The starting design is a 94-residue minibinder whose second, third and fourth helices lie against a long helix of its target, Baculoviral IAP repeat containing 5b from Osteoglossocephalai. Every structure and outcome here is computed, and none has been checked by experiment.

Target sequence: MASIEVLTERFSTHEKMYCQDLREQSFADWPFREECNCTPEKMAKAGFVHCPSQNEPDVACCFFCLIELEGWEPDDDPWTEHAKRSPNCGFLSMKKIFNELTVSEFFILEKERLKVFIRKVCHKKMAQLRDDMNHVLEGLKSQLETL

Starting design: NDDDDVSDDELDLVKSLFKGLSKVKQRAVKAAVRIANELIDVDDDDDDDDDKEKKLMKKFDKVLDKVDIEVLKLIALILKNPIIMKKFIKYYLN

This is the structural model for those sequences.
Amino acid sequence: MASIEVLTERFSTHEKMYCQDLREQSFADWPFREECNCTPEKMAKAGFVHCPSQNEPDVACCFFCLIELEGWEPDDDPWTEHAKRSPNCGFLSMKKIFNELTVSEFFILEKERLKVFIRKVCHKKMAQLRDDMNHVLEGLKSQLETL
Amino acid sequence: NDDDDVSDDELDLVKSLFKGLSKVKQRAVKAAVRIANELIDVDDDDDDDDDKEKKLMKKFDKVLDKVDIEVLKLIALILKNPIIMKKFIKYYLN
């Protein structure tokens, strides 16, 4: 799961990723190129940006909802996998391509993308606090057992 | 030590943006940060915690839905940095 710093960087850099051509360009090192369903073109069409790490060459992230998917197989359909895993994604609900958006429509989408980011940041903070509290409680239990 | 490395410039920016908002918008920022802080503190060992978390998230979404992008950007700026969030709560929430 991506850290808050990684989420923040992705949110900031993904504003330009409304452009499908830029999303497709991110898949230059994507392992599935021919004789498969999850080609760079189909990945980009489904809203994904390639987000590889040293150990995970097949990580893709949606620029809008920030969902991160990995473990791709050649027969996977990117749109279907995105809709299954993030059914409320505002990108999947878009009825126009980016170049056809009015300024007002664009700001509505950006407001929604920002709300998604805020929710993920809040959820990540909750998970971190729970982990920190568990470590403190285990330490206290050890101290009490030695008395 | 490293948690004191937050730029005074970023905190000053948050204060300036907040003070420049109307009082209605200031109340919305405070409400959002207060609800987010309550969500962070929800105890998940209690059977009622799932309902409490869902209720708080719904309230949070209602606040976020009512505000414009200017206010949302300030809320995001506060919440993404735990040091700024802690100082904002101290300075503006009692």

The binder's helix 4 lies along the target's E110 to I118, helix 3 runs from K111 to R130, and helix 2 covers C122 to R130. Mutations are always in the binder, and each variant is compared with its parent, the best design so far.

The binder's D61, on helix 3, forms a salt bridge with the target's R119. Would swapping the parent for the D61W variant improve our predicted hit?

Result: No, it is a setback. The variant has no reliable bound pose. Tryptophan is bulky and uncharged, so the lost pairing with arginine is a likely cause.

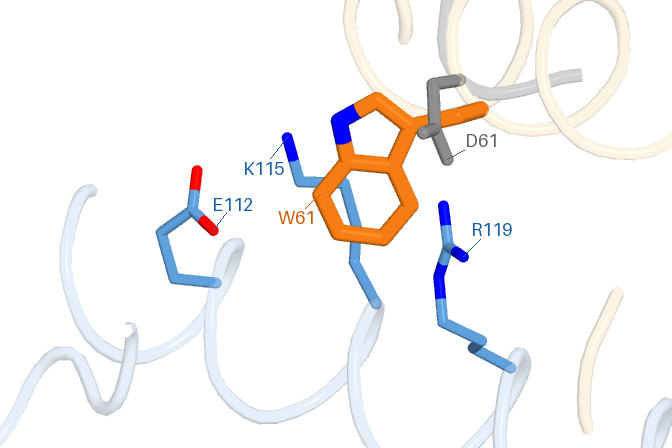
D61W beside the target's E112, K115 and R119, with the old side chain gray, the new one orange and target residues blue. In every panel, a dashed line is a polar contact in that particular model; only those that persist from model to model count as bonds in the text.

The binder's A36 grazes the target's C122, L64 packs against K115 and I118, and I69 rests on E110. Is the A36F/L64K/I69V variant predicted to retain less affinity than the parent?

Result: Yes, it retains less, and its placement becomes uncertain. Lysine at 64 could be repelled by the target's K115, but the mutations cannot be judged separately.

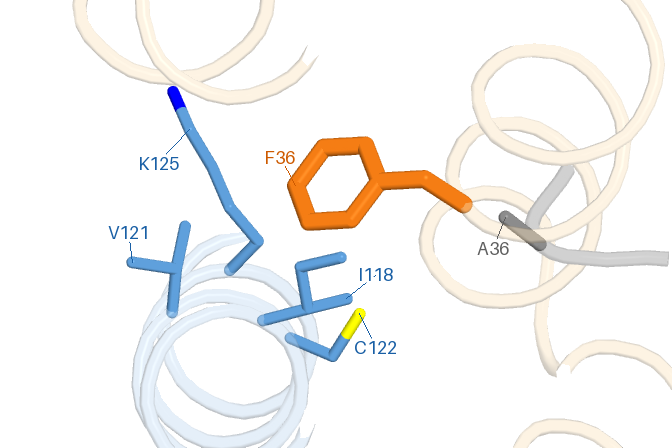
A36F with the target's I118, V121, C122 and K125.

Take the binder's L64 alone, in helix 3 against the target's K115 and I118. Is the L64Q variant predicted to bind more tightly?

Result: No; modelled binding is weaker, with no convincing pose. Glutamine is close to leucine in size but polar, which suggests that I118 and the hydrocarbon stem of K115 need a nonpolar neighbor.

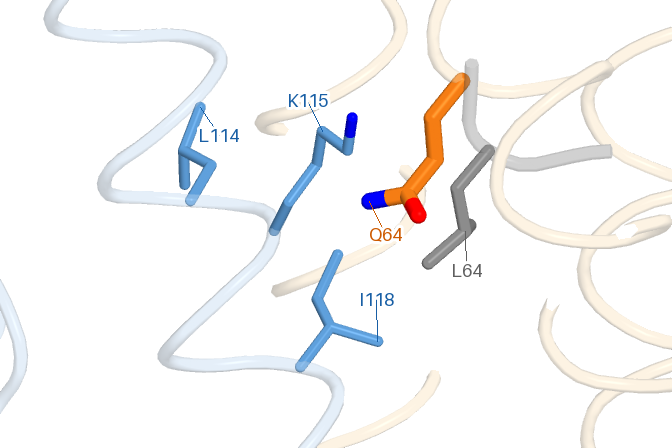
L64Q with the target's L114, K115 and I118.

The binder's I75, in helix 4, only brushes the target's I118. Does I75P impair predicted binding?

Result: Yes, it is impaired, and no dependable complex emerges. So light a contact hardly explains the loss. Proline lacks the backbone NH that a helix needs, and probably distorts helix 4.

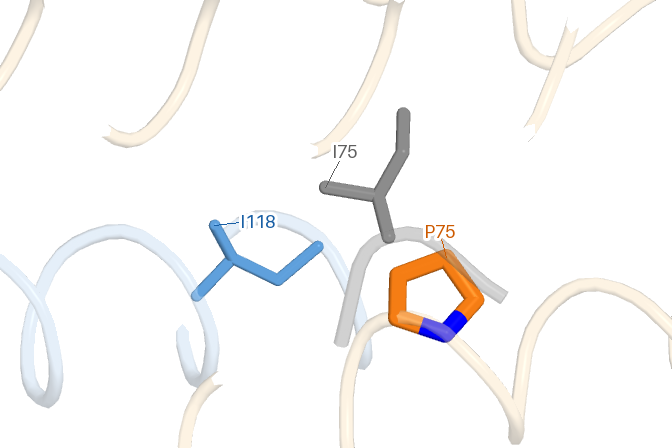
I75P with the target's I118.

On the same helix, the binder's L72 nestles among the target's K111, L114, K115 and I118. Would the L72D variant give us a better predicted hit?

Result: No, it is a step back, with no clear docking. Nearby lysines might seem to invite an acid, but aspartate probably cannot replace leucine's close fit against L114 and I118, and burying a charge is costly.

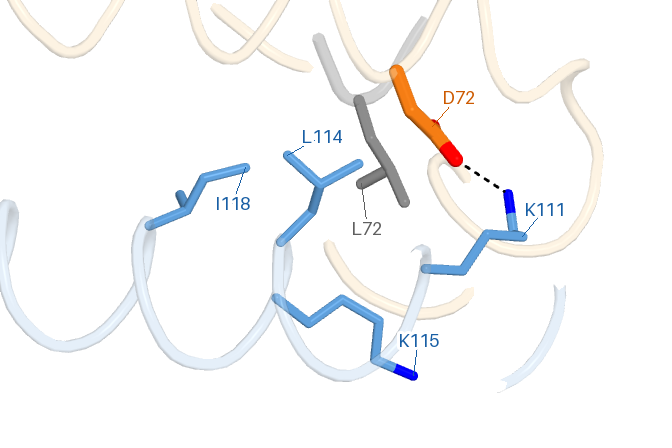
L72D with the target's K111, L114, K115 and I118.

A turn further on, the binder's A76 sits against the target's F117 and I118. Does the A76F variant retain less computed affinity?

Result: Yes, it retains less, and the pose is unresolved. Although the surroundings are hydrophobic, the helices presumably approach too closely here to admit a ring.

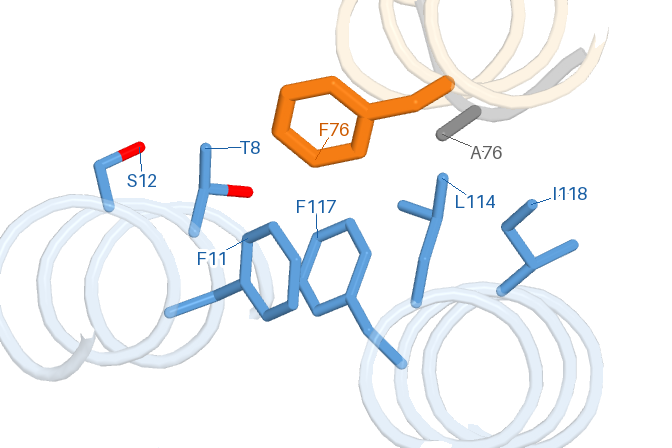
A76F with the target's T8, F11, S12, L114, F117 and I118.

The binder's K73 leans on the target's L114, while K23 in helix 2 and K87 in helix 5 make no lasting contact. Is the K23P/K73R/K87N variant expected to bind more tightly?

Result: No, predicted binding is essentially unchanged, and the parent stays. R73 still leans on L114, plausibly because arginine offers a stem much like lysine's. The other mutated positions remain out of steady contact.

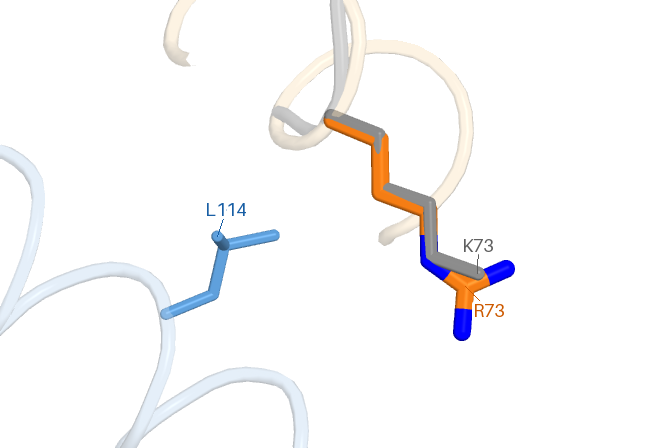
K73R with the target's L114.

The binder's E53 touches the target's M126 and pairs with R130, D61 pairs with R119, and L79 has a backbone hydrogen bond with K125. Does E53R/D61S/L79Y impair modelled binding?

Result: Yes, it is impaired, leaving no trustworthy pose. Both acids are gone and an arginine now faces R130, so charge is a reasonable suspect, though the tyrosine may contribute.

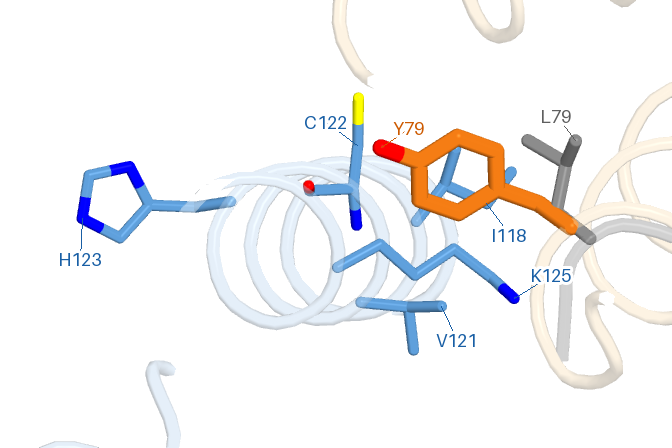
L79Y, laid onto the parent's pose, with the target's I118, V121, C122, H123 and K125.

The binder's M57, in helix 3, lies against the target's R119. Would trading the parent for the M57F variant improve our predicted hit?

Result: Yes, it is an improvement, and M57F is carried forward. The ring packs against the target's C122, H123 and M126 instead. A broad, rigid side chain seems to cover this patch better than flexible methionine.

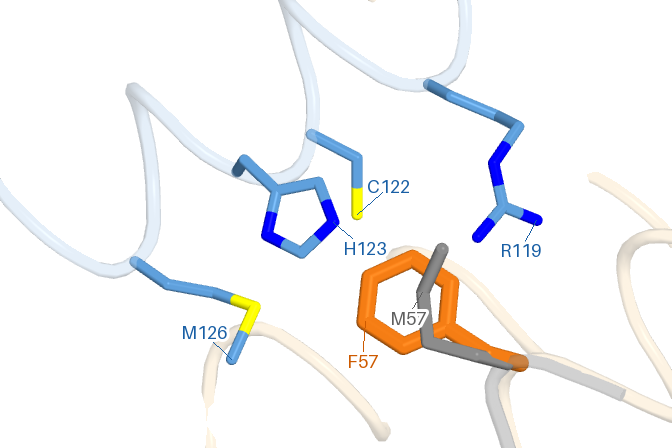
M57F with the target's R119, C122, H123 and M126.

Along helix 3 of this parent, E53 meets the target's M126 and R130, F60 packs on I118 and C122, and D65 has a salt bridge with K115 and a backbone hydrogen bond with K111. Is the E53L/F60Y/D65Y variant predicted to retain less affinity?

Result: Yes, far less, and it finds no settled position. Losing the salt bridges or pushing a hydroxyl into nonpolar packing could each be responsible.

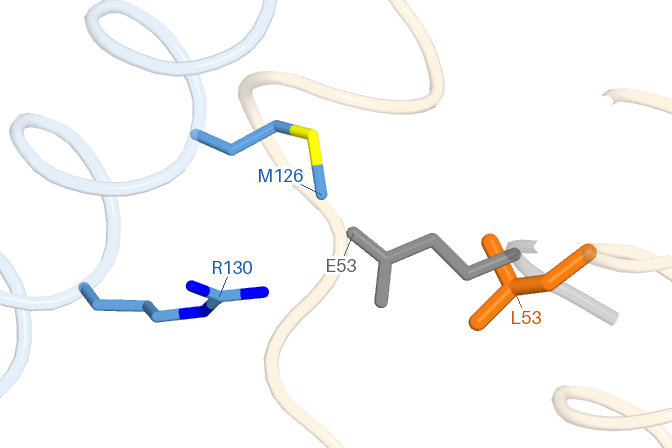
E53L, laid onto the parent's pose, with the target's M126 and R130.

With F57 in place, the binder's L64 still contacts the target's K115 and I118. Is the L64Q variant of this parent predicted to bind more tightly?

Result: No; computed binding is much weaker, again without a credible pose. Better packing at 57 apparently cannot compensate for a polar group at 64.

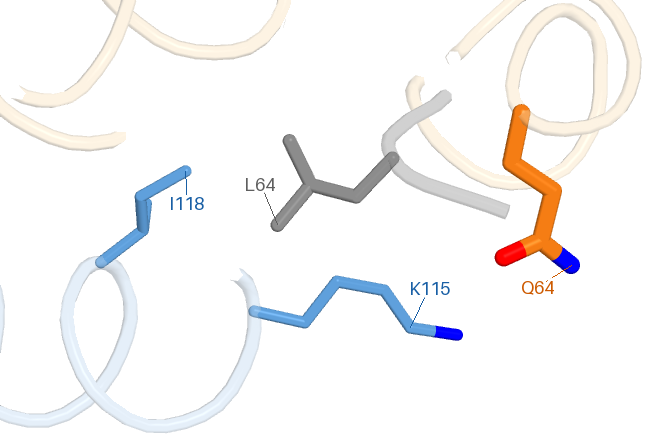
L64Q, laid onto the parent's pose, with the target's K115 and I118.

Return to the binder's L72, surrounded by the target's K111, L114, K115 and I118. Does L72M impair predicted binding?

Result: Yes, it is impaired, and the docking is in doubt. Methionine is nonpolar, yet it loses ground as aspartate did, suggesting that leucine's branched shape matters as well as its greasiness.

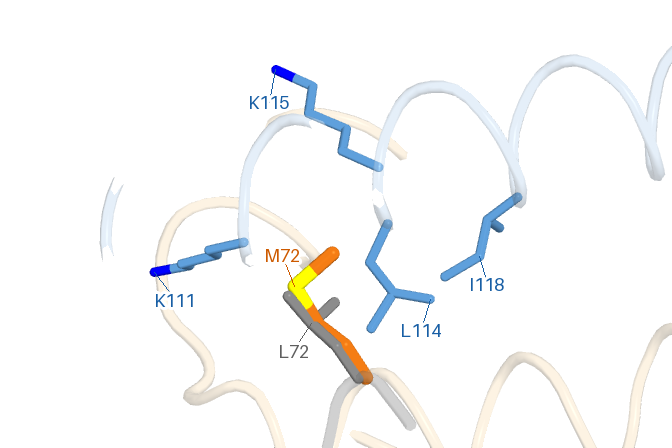
L72M with the target's K111, L114, K115 and I118.

The binder's F60 covers the target's I118 and C122, L64 meets K115 and I118, and K80 touches T8 on another target helix. Would the F60I/L64P/K80R variant improve our predicted hit?

Result: No, it is a large setback, with no firm pose. Proline probably disrupts helix 3 while removing leucine's packing, although the smaller residue at 60 and the arginine are not tested separately.

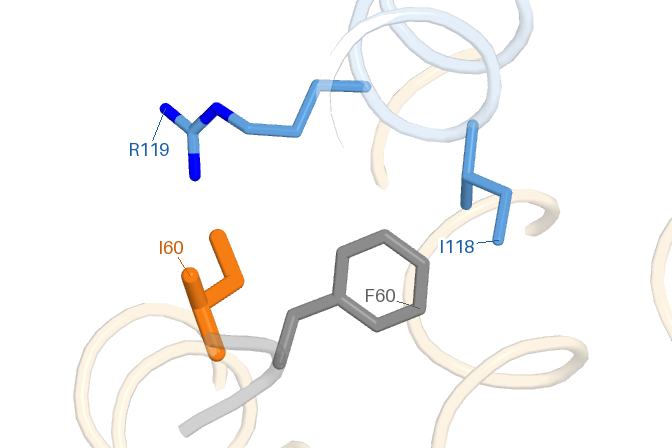
F60I, laid onto the parent's pose, with the target's I118 and R119.

Near the start of helix 4, the binder's I69 rests on the target's E110. Does the I69D variant retain less modelled affinity?

Result: Yes, much less, and it cannot be placed reliably. Aspartate removes nonpolar surface and sets one acid beside another, both of which probably hurt.

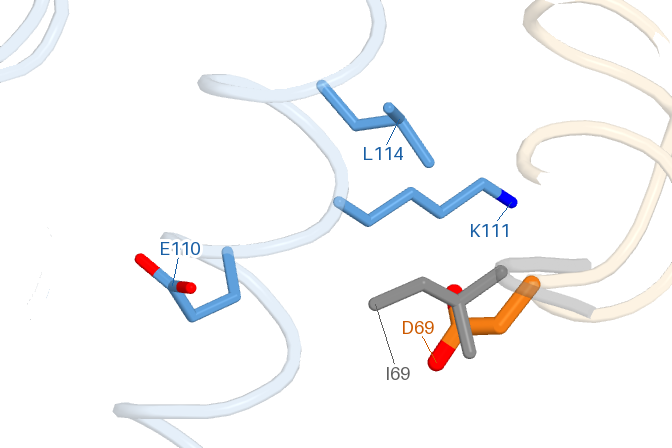
I69D with the target's E110, K111 and L114.

In helix 2, the binder's I40 packs against the target's K125. Is the I40F variant predicted to bind more tightly?

Result: Yes, far more tightly in the model, and it becomes the parent. F40 spans the target's C122, K125, M126 and L129. The binder's I75 loses its contact with I118, and L79 its backbone hydrogen bond with K125, but the ring's wider coverage seems to outweigh both.

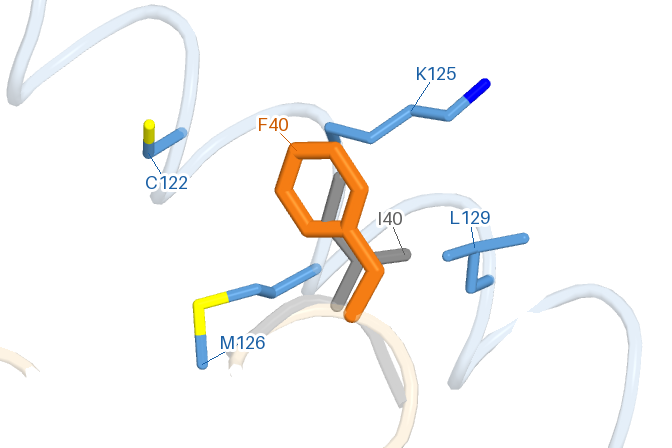
I40F with the target's C122, K125, M126 and L129.

The binder's F60 sits on the target's I118 and C122, D61 packs and pairs with R119, and P82 in helix 5 skims K125. Does F60Y/D61E/P82V impair computed binding?

Result: Yes, severely, and no well-defined complex remains. The changes at 60 and 61 look conservative, but an added hydroxyl or a longer acid may not fit. Replacing proline could also alter the start of helix 5.

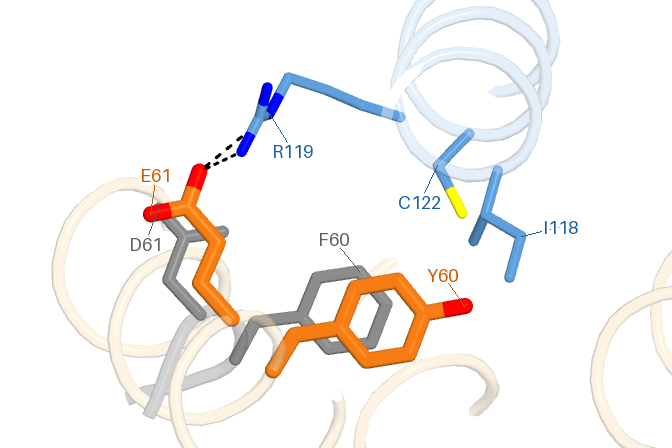
F60Y and D61E with the target's I118, R119 and C122.

The binder's L39, in helix 2, now packs on the target's M126. Would swapping the parent for the L39E variant improve our predicted hit?

Result: No, it is a major setback. E39 leaves M126 and only grazes L129. Elsewhere, the binder's E53 gains a hydrogen bond with H123, L56 meets M126, and L79 recovers its backbone bond with K125. These gains do not compensate, probably because a charge suits this hydrophobic patch so poorly.

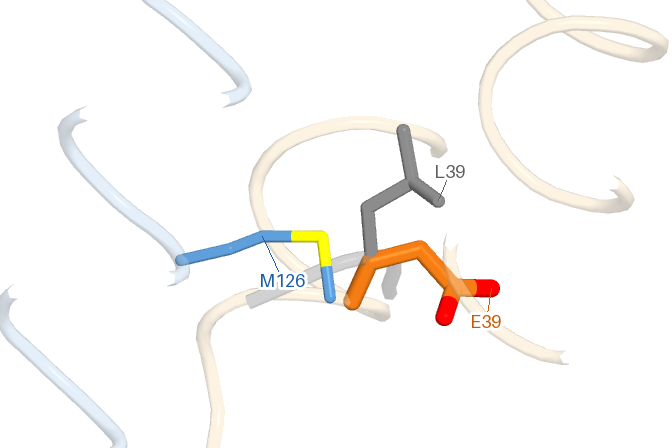
L39E with the target's M126.

The binder's D43, in helix 2, has no steady target contact. In helix 4, L79 lightly touches the target's I118, V121 and C122, and K80 skims I4, T8 and V121. Is the D43A/L79V/K80Q variant predicted to retain less affinity?

Result: No, it holds more, and all three mutations are kept. A43 packs against the target's M126, L129 and R130, Q80 settles on F117, and V79 brushes I118 and V121. The binder's I75 also regains I118. A small, uncharged residue at 43 may let helix 2 sit closer, but no mutation can be credited alone.

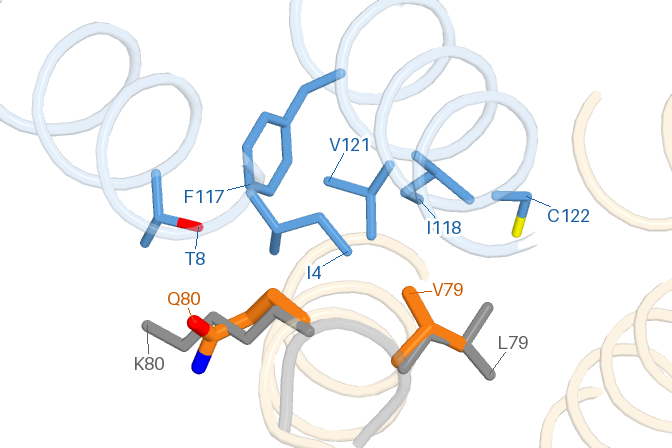
K80Q and L79V with the target's I4, T8, F117, I118, V121 and C122.

The best design overall is therefore I40F/D43A/M57F/L79V/K80Q. It is predicted to bind far better than the starting design, with a confidently modelled interface.

Final design: NDDDDVSDDELDLVKSLFKGLSKVKQRAVKAAVRIANELFDVADDDDDDDDKEKKLFKKFDKVLDKVDIEVLKLIALIVQNPIIMKKFIKYYLN

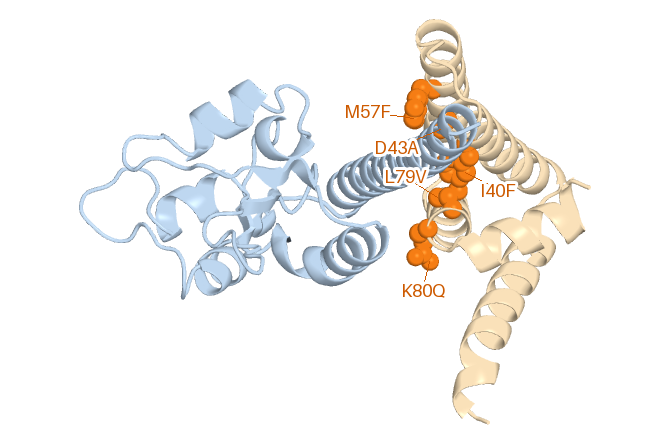
The final complex, with the target pale blue, the binder pale orange and side chains that differ from the start as orange spheres.

What does this target want from a binder? The predictions favor nonpolar cover along its long helix. Around the target's E110 to I118, that means leucine at binder positions 64 and 72, isoleucine at 69 and a small residue at 76. Around C122 to L129, they favor phenylalanine at 40 and 57, with leucine at 39. F60 lies between these patches, and A43, V79 and Q80 are favored as a group, though the evidence for all four comes from combined mutations.

The predictions also favor keeping the binder's acids E53, D61 and D65 opposite the target's R130, R119 and K115, with only D61 tested alone. They count against polar or charged groups at 39, 64, 69 and 72, proline within helices 3 and 4, and bulky rings at 61 or 76. An aromatic ring is favored where it has open hydrophobic surface to cover, while at a snug site such as 72 even a similar side chain is predicted to weaken binding.